Mutating an antibody Fv against a DUF1993 domain-containing protein

The target is a DUF1993 domain-containing protein, whose residues carry no prefix below: MLQARLFPDMFPLVRQVQIAADFSKGIASRLAGAEVPSWPDTEVSFADLQALIAKALAHIGSFEPEQFDSSESREIVLRPGTPKEKKLTAGAYLLHYGLPQFFFHVTTTYAILRHNGVEVGKRDYMGAY

The starting Fv, with heavy (H:) and light (L:) chains each numbered sequentially: VH: QVQLVQSGAEVKKPGASVKVSCKASGYAFTNYATHWVRQAPGQGLEWIGKIFNKDGKTHFNQKFEDRATLTVDRSTSTVYMELSSLRSEDTAVYYCAKRGIGFFGYWGQGTTVTVSS VL: DIQMTQSPSSLSASVGDRVTITCRTSGNVESYLAWYQQKPGKAPKLLIYNVKNLMDAVPSRFSGSGSGTDYTLTISSLQPEDFATYYCQHYGYYQATFGGGTKVEIK

Computed backbone of the complex, before any changes:
Amino acid sequence: MLQARLFPDMFPLVRQVQIAADFSKGIASRLAGAEVPSWPDTEVSFADLQALIAKALAHIGSFEPEQFDSSESREIVLRPGTPKEKKLTAGAYLLHYGLPQFFFHVTTTYAILRHNGVEVGKRDYMGAY
Amino acid sequence: QVQLVQSGAEVKKPGASVKVSCKASGYAFTNYATHWVRQAPGQGLEWIGKIFNKDGKTHFNQKFEDRATLTVDRSTSTVYMELSSLRSEDTAVYYCAKRGIGFFGYWGQGTTVTVSS
Amino acid sequence: DIQMTQSPSSLSASVGDRVTITCRTSGNVESYLAWYQQKPGKAPKLLIYNVKNLMDAVPSRFSGSGSGTDYTLTISSLQPEDFATYYCQHYGYYQATFGGGTKVEIK
Repeated sequence: MLQARLFPDMFPLVRQVQIAADFSKGIASRLAGAEVPSWPDTEVSFADLQALIAKALAHIGSFEPEQFDSSESREIVLRPGTPKEKKLTAGAYLLHYGLPQFFFHVTTTYAILRHNGVEVGKRDYMGAY
Repeated sequence: QVQLVQSGAEVKKPGASVKVSCKASGYAFTNYATHWVRQAPGQGLEWIGKIFNKDGKTHFNQKFEDRATLTVDRSTSTVYMELSSLRSEDTAVYYCAKRGIGFFGYWGQGTTVTVSS
Repeated sequence: DIQMTQSPSSLSASVGDRVTITCRTSGNVESYLAWYQQKPGKAPKLLIYNVKNLMDAVPSRFSGSGSGTDYTLTISSLQPEDFATYYCQHYGYYQATFGGGTKVEIK
């Protein structure tokens, strides 16, 4: 199942989760004005992916609320020093890049699981609200 | 893996100062704050204050503002808590802690400070 | 500042009993409330975060509930290893506040 794909040219399940975790980590770190940590993509089991998710949640939840006080004044620089470098306002970064990327990979993860017969539904995706 | 390792037990006389260290490992130290919490014998948990590991900015529980000092050595990933003008009621176990998942998910092992004449 | 009032301050119960501990806050803390377990001689252990979410490896007999200013920790069937002191905690914008604690003793 970890190597299952929604379509042949899309990333497998394991990679979709890794990318979603990377975006959650990157959004929180950049908006807090913090260094984005580098995590190797070494997961080979569902247990490894659960540990990765726990690590991302711990990282996001480690920031103090006041670290975000200056977030809207920050310029977010993606892939600095490369030909693909991109500079965004914090608002554009969050709303038009970071969150769309995160939810794309979370939704693709859900779709791969559902497509392969795992009993998850929209209620599971949404959680409590 | 996140670890917080504190210095050993201290015995002090009233009026003295104590300095407790907390060495961090296993995470991007300068991204976060370090918190200090104490517990007197038979008593509850009491938050002392926090320091931001990057720039040294602090916030304190009002009770400790006049006597507590927090400092950071970024080169060793170590935070220090100093409490001055010690009284017998400062006898307690002192913990350092780090946020995880929005709350104190990681704690040091504690440092016993005994203030006696 | 948010003040936290736990009740009871101590209780004794038998193995298998349902135990309920309450935490009342002086203002609305909105989901920013956690529960810790502390055994003698040990650092506190985060048990429940954001009112109801169990930390990894926490047994399902523990549950949290509540909203606004009234919060509850429940142990559905007390076990010998649940002898401990339990603390609620609110994490505010600048500072953290702990409740006074509830000591659970097993008969």

All structures and binding outcomes here come from prediction, not from measurement.

The first mutant is H:Lys50Arg. The lysine lies against Glu64 and forms salt bridges with it and Glu66. Taken alone, this mutant is predicted to bind about as tightly as the starting design, which remains the incumbent. Arginine keeps both bridges, though H:Arg99 loses a hydrogen bond to the Gly61 backbone. Either positive side chain seems to suit this acidic pair.

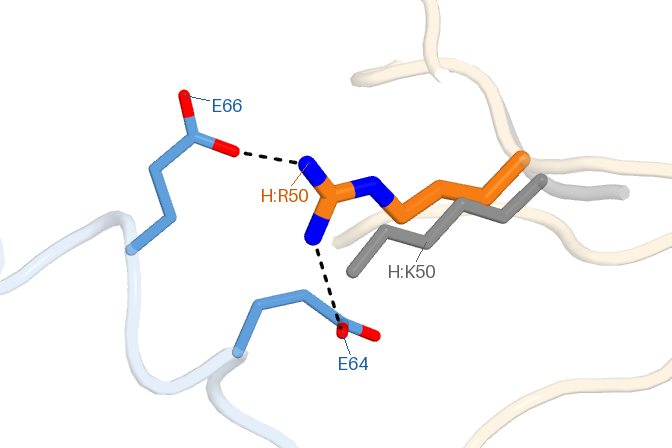
H:Lys50Arg beside Glu64 and Glu66, with the old side chain gray, the new one orange and target residues blue. Here and below, any dashes link polar atoms that lie close in one sampled model; the text counts only contacts that most of the models share.

Next is H:Asn31Leu, in CDR-H1. The asparagine touches Ala34 and hydrogen-bonds to the Glu35 backbone, while its own backbone bonds to Gln67. The predicted verdict is destabilizing for binding, so it is dropped. Leucine touches Ala34, Glu35 and Pro37 but makes neither hydrogen bond, and greasy contact probably cannot replace them.

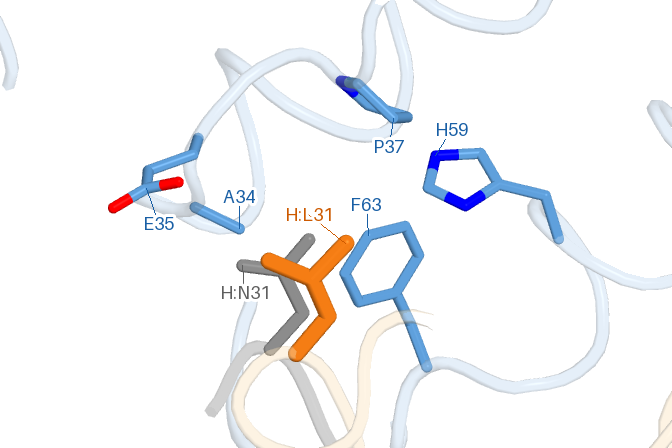
H:Asn31Leu with Ala34, Glu35, Pro37, His59 and Phe63.

H:Arg99Phe replaces a CDR-H3 arginine that bridges to Glu64, bonds to the Gly61 backbone and holds Ser62 through close contact and a main-chain hydrogen bond. For this mutant, predicted binding is lower, and the incumbent stays. The ring keeps Ser62 and touches Glu64, but the salt bridge and Gly61 bond vanish, and H:Ala33 loses contact with Glu64. Removing a countercharge from that glutamate is the likely cost.

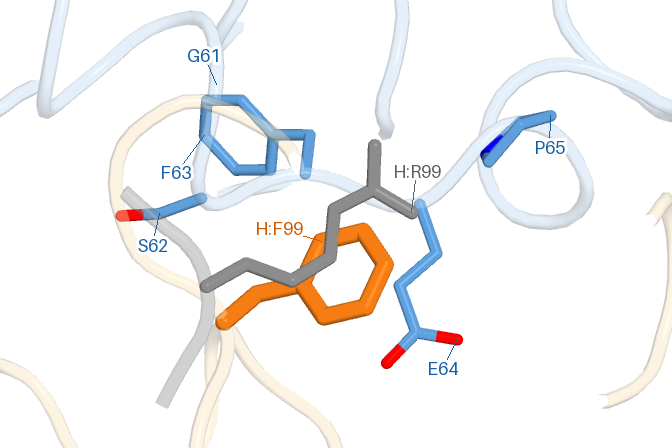
H:Arg99Phe with the target stretch from Gly61 to Pro65.

H:Phe52Leu changes a CDR-H2 ring resting against Glu64, Glu66 and Gln67. Its modelled effect on binding is positive, making it the new incumbent. Leucine keeps both glutamate contacts and gives up Gln67. New hydrogen bonds run from H:Lys54 to the Gly33 backbone and from L:Tyr93 to the Pro65 backbone, so the smaller side chain may let nearby loops settle closer.

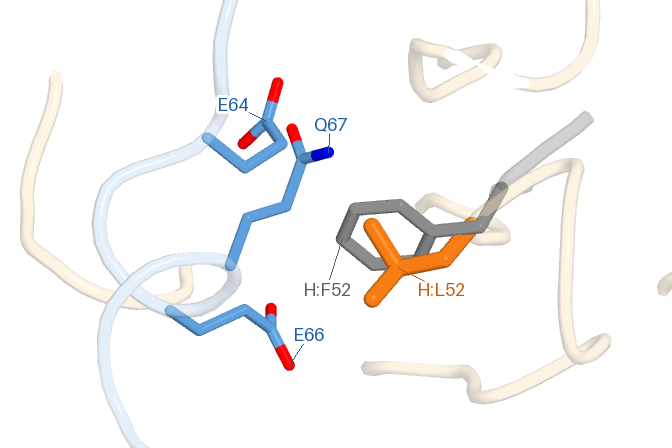
H:Phe52Leu with Glu64, Glu66 and Gln67.

H:Asn31Asp and H:Tyr32Met come together. The asparagine contacts Ala34, Glu35 and Gln67, while the tyrosine bonds to target His59 and leans on Ser62 and Phe63. The pair is predicted to help binding, and both are carried forward. Aspartate preserves the hydrogen bonds to Glu35 and Gln67, and methionine touches only Ser62. These thinner contacts don't explain the gain, and this mutant cannot divide the credit.

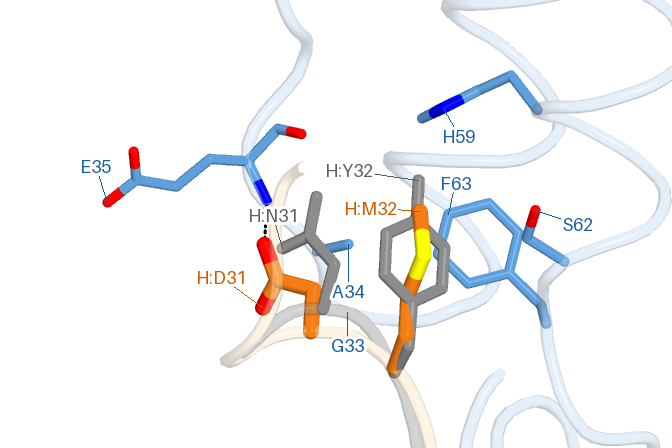
H:Asn31Asp and H:Tyr32Met with Gly33, Ala34, Glu35, His59, Ser62 and Phe63.

Another pair is H:Leu52Val with L:Tyr91Leu. The leucine touches Glu64 and Glu66, and the CDR-L3 tyrosine touches and hydrogen-bonds to Glu64. With both in place, the mutant is predicted to bind less tightly than the incumbent, which stands. Valine reaches only Glu66, L:Leu91 makes no lasting contact, and H:Lys57 loses a salt bridge to Glu66. Weaker support for the glutamates is a plausible cause, though either mutation could be responsible.

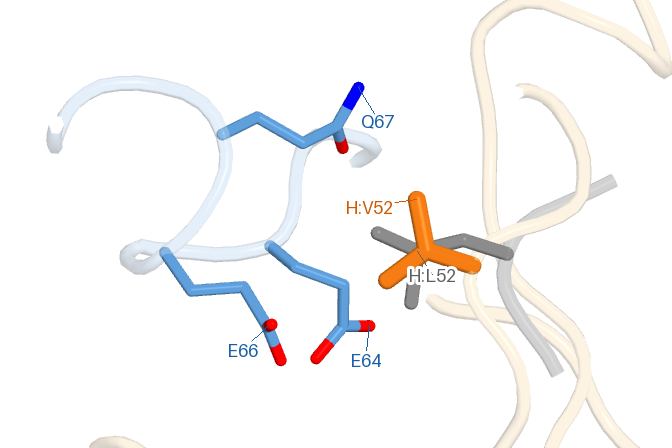
H:Leu52Val with Glu64, Glu66 and Gln67.

H:Ile101Phe alters a CDR-H3 residue that touches just Leu57. The computed verdict is stabilizing for binding, and this becomes the incumbent. Phenylalanine spreads across Ala54, Leu57 and Ala58, a helical patch whose small alanines leave room for a flat ring. Covering that nonpolar surface apparently outweighs losing the hydrogen bonds from H:Lys98 and H:Arg99 to Ser62.

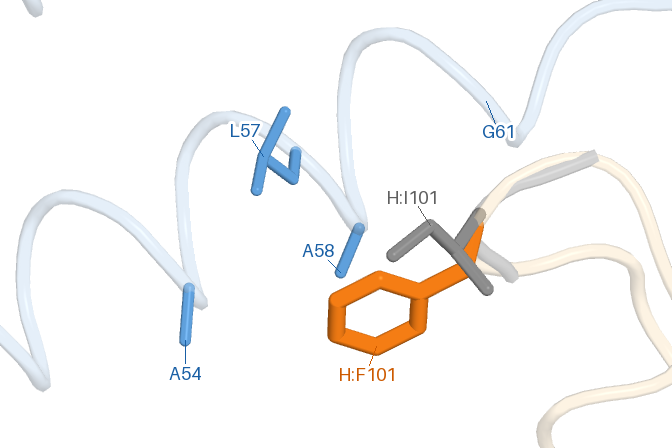
H:Ile101Phe with Ala54, Leu57, Ala58 and Gly61.

H:Phe101Trp puts a larger ring system on that same three-residue patch. Here predicted binding is much lower, so phenylalanine stays. Tryptophan leaves both alanines for Leu57, Ile60 and Gly61, bonding to the backbones of Leu57 and Gly61. Meanwhile H:Gly102 loses its main-chain bond to Gly61, and L:Tyr91 its bond to Glu64. The indole seems too bulky to fit without disturbing its neighbors.

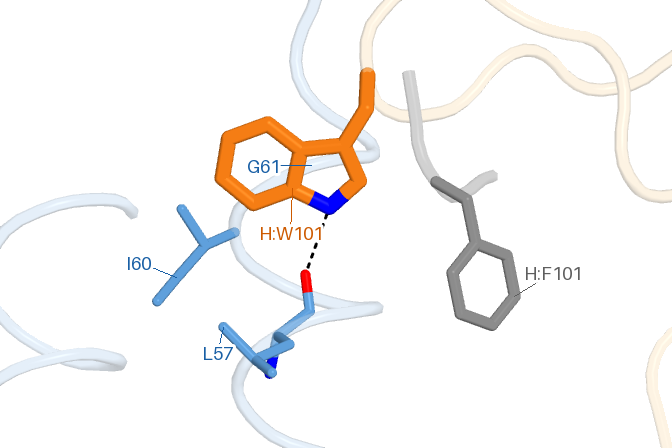
H:Phe101Trp with Leu57, Ile60 and Gly61, the old binder laid onto the new pose.

H:Phe103Val shrinks a CDR-H3 residue that only grazes Gly61. The expected effect on binding is neutral, and the incumbent is unchanged. Valine is just as peripheral, suggesting that the target makes little use of this side chain.

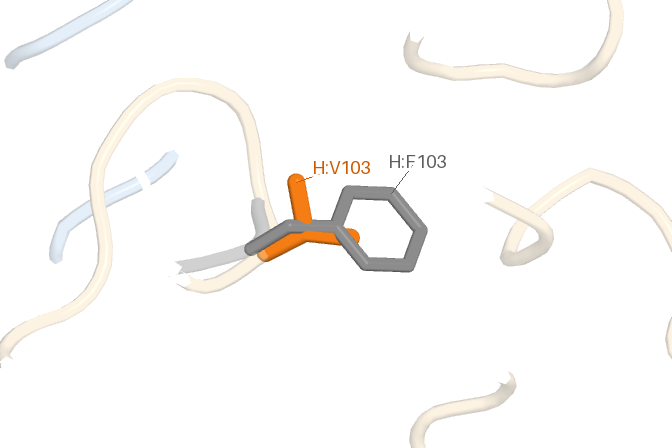
H:Phe103Val, with no target residue near enough to draw.

H:Gly100Ser arrives with L:Tyr94Lys. The glycine brushes Ala58, Gly61 and Ser62, and the tyrosine lies against Glu66. The combination is predicted to hurt binding badly and is discarded. Serine still skims Ala58 and Gly61. Lysine touches Glu66 without forming a salt bridge, and L:Tyr93 loses contact with that glutamate. The heavy loop may need glycine's flexibility, or the light loop its aromatic ring, but the two cannot be separated here.

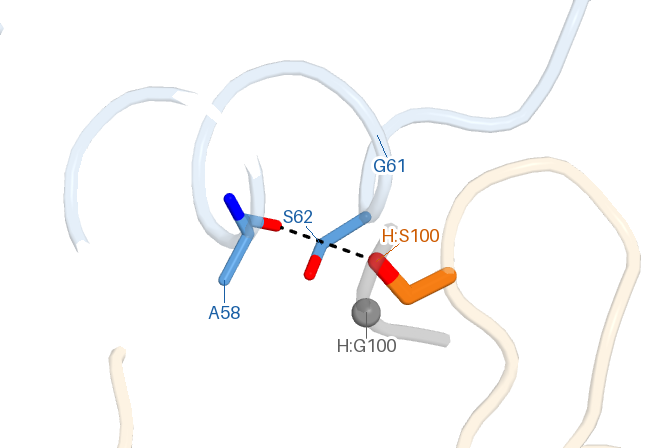
H:Gly100Ser with Ala58, Gly61 and Ser62.

H:Leu52His swaps a leucine that, in the current incumbent, touches only Glu66. Taken alone, it is expected to bind far less tightly, so leucine is kept. The histidine finds no stable contact, the binder shifts on the target, and H:His59 loses its hydrogen bond to Glu66. As with phenylalanine, a rigid ring seems to fit this spot less well than leucine.

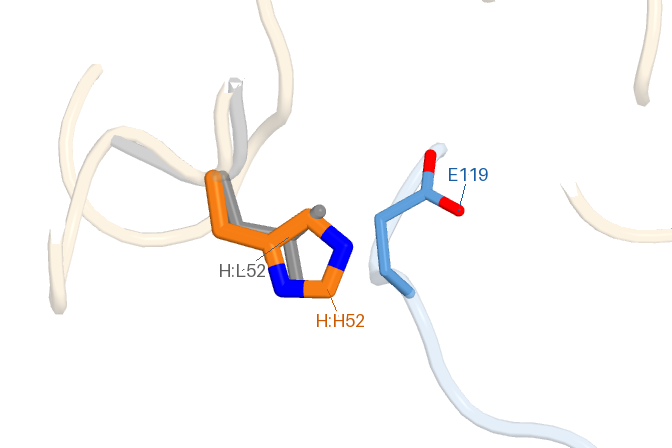
H:Leu52His with Glu119, the old binder laid onto the new pose.

H:Phe101Tyr adds a hydroxyl to the ring covering Ala54, Leu57 and Ala58. The modelled verdict is neutral for binding, leaving the incumbent in place. Tyrosine keeps Leu57 and Ala58 and trades nonpolar contact with Ala54 for a hydrogen bond to its backbone, apparently an even exchange.

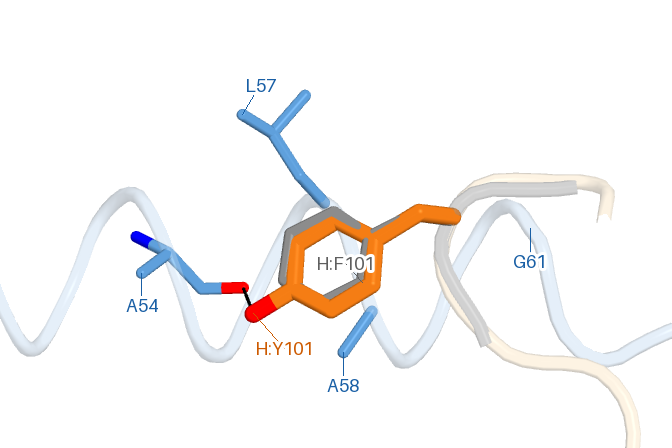
H:Phe101Tyr with Ala54, Leu57, Ala58 and Gly61.

H:Leu52Tyr is paired with L:Gly92Met. The leucine rests on Glu66, and the glycine only just reaches Pro65. For this mutant, computed binding is far lower, and neither mutation is kept. The binder shifts, with tyrosine against Glu64 and Gln67 and methionine holding nothing steadily. H:His59 loses Glu66, H:Arg99 its bridge to Glu64, and L:Tyr93 its contact with Pro65. Crowding at either position could be to blame.

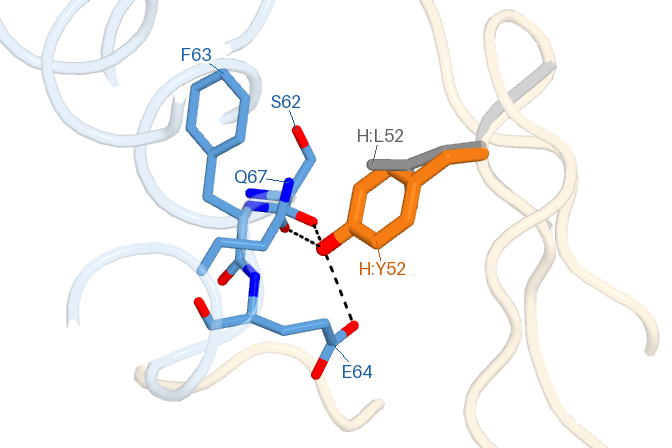
H:Leu52Tyr with Ser62, Phe63, Glu64 and Gln67, the old binder laid onto the new pose.

L:Tyr93Ala truncates a CDR-L3 tyrosine that lies along Pro65 and Glu66 and hydrogen-bonds to Asp69. The predicted effect on binding is strongly negative, so tyrosine stays. Alanine maintains none of these contacts, although H:Lys98 regains its bond to Ser62. The ring and hydroxyl together probably anchor the light chain on this short helix.

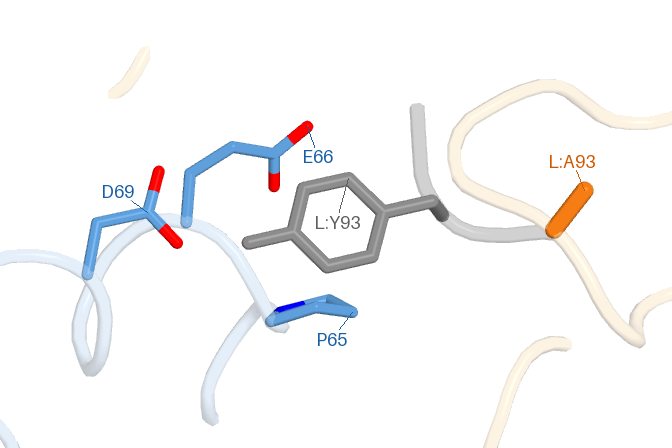
L:Tyr93Ala with Pro65, Glu66 and Asp69.

H:Asp31Asn restores the original residue where aspartate touches Ala34 and bonds to Glu35 and Gln67. The change is predicted to hurt binding severely, and the incumbent holds. No reliable binding arrangement emerges, so there are no new contacts to interpret. This suggests aspartate matters in the present background, with H:Met32 beside it. Why is unclear, since asparagine made the same hydrogen bonds in the starting design.

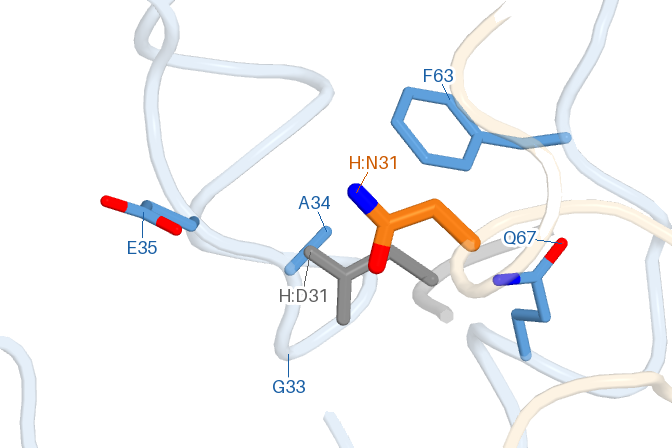
H:Asp31Asn with Gly33, Ala34, Glu35, Phe63 and Gln67.

The best design overall carries H:Asn31Asp, H:Tyr32Met, H:Phe52Leu and H:Ile101Phe. It is predicted to bind far better than the start, with a confidently modelled interface.

Its sequence is: VH: QVQLVQSGAEVKKPGASVKVSCKASGYAFTDMATHWVRQAPGQGLEWIGKILNKDGKTHFNQKFEDRATLTVDRSTSTVYMELSSLRSEDTAVYYCAKRGFGFFGYWGQGTTVTVSS VL: DIQMTQSPSSLSASVGDRVTITCRTSGNVESYLAWYQQKPGKAPKLLIYNVKNLMDAVPSRFSGSGSGTDYTLTISSLQPEDFATYYCQHYGYYQATFGGGTKVEIK

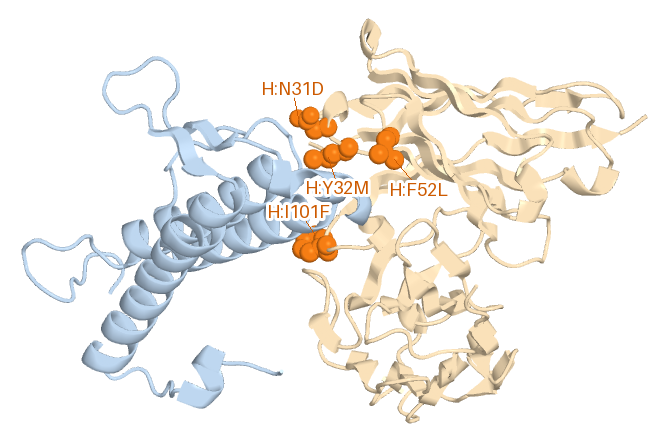
The final complex, with the target pale blue, the binder pale orange and side chains that differ from the start as orange spheres.

So what does this target want? The predictions favor surrounding Glu64 and Glu66 with positive charges and hydrogen-bond donors: lysine or arginine at H:50 and arginine at H:99, with H:His35, H:His59 and L:Tyr91 supplying further bonds in the model. They favor phenylalanine or tyrosine at H:101 for the Ala54, Leu57 and Ala58 patch, tyrosine at L:93 for Pro65 through Asp69, and medium-sized, aliphatic leucine at H:52. By the Ala34 and Glu35 loop they prefer aspartate at H:31, at least alongside H:Met32, while H:103 tolerates a smaller residue.

They argue against tryptophan at H:101, rings at H:52, hydrophobic replacements at H:31 or H:99, and truncating L:Tyr93. Changes to H:Gly100, L:Tyr91, L:Gly92 and L:Tyr94 fared poorly only in pairs, so their individual roles in predicted binding remain open.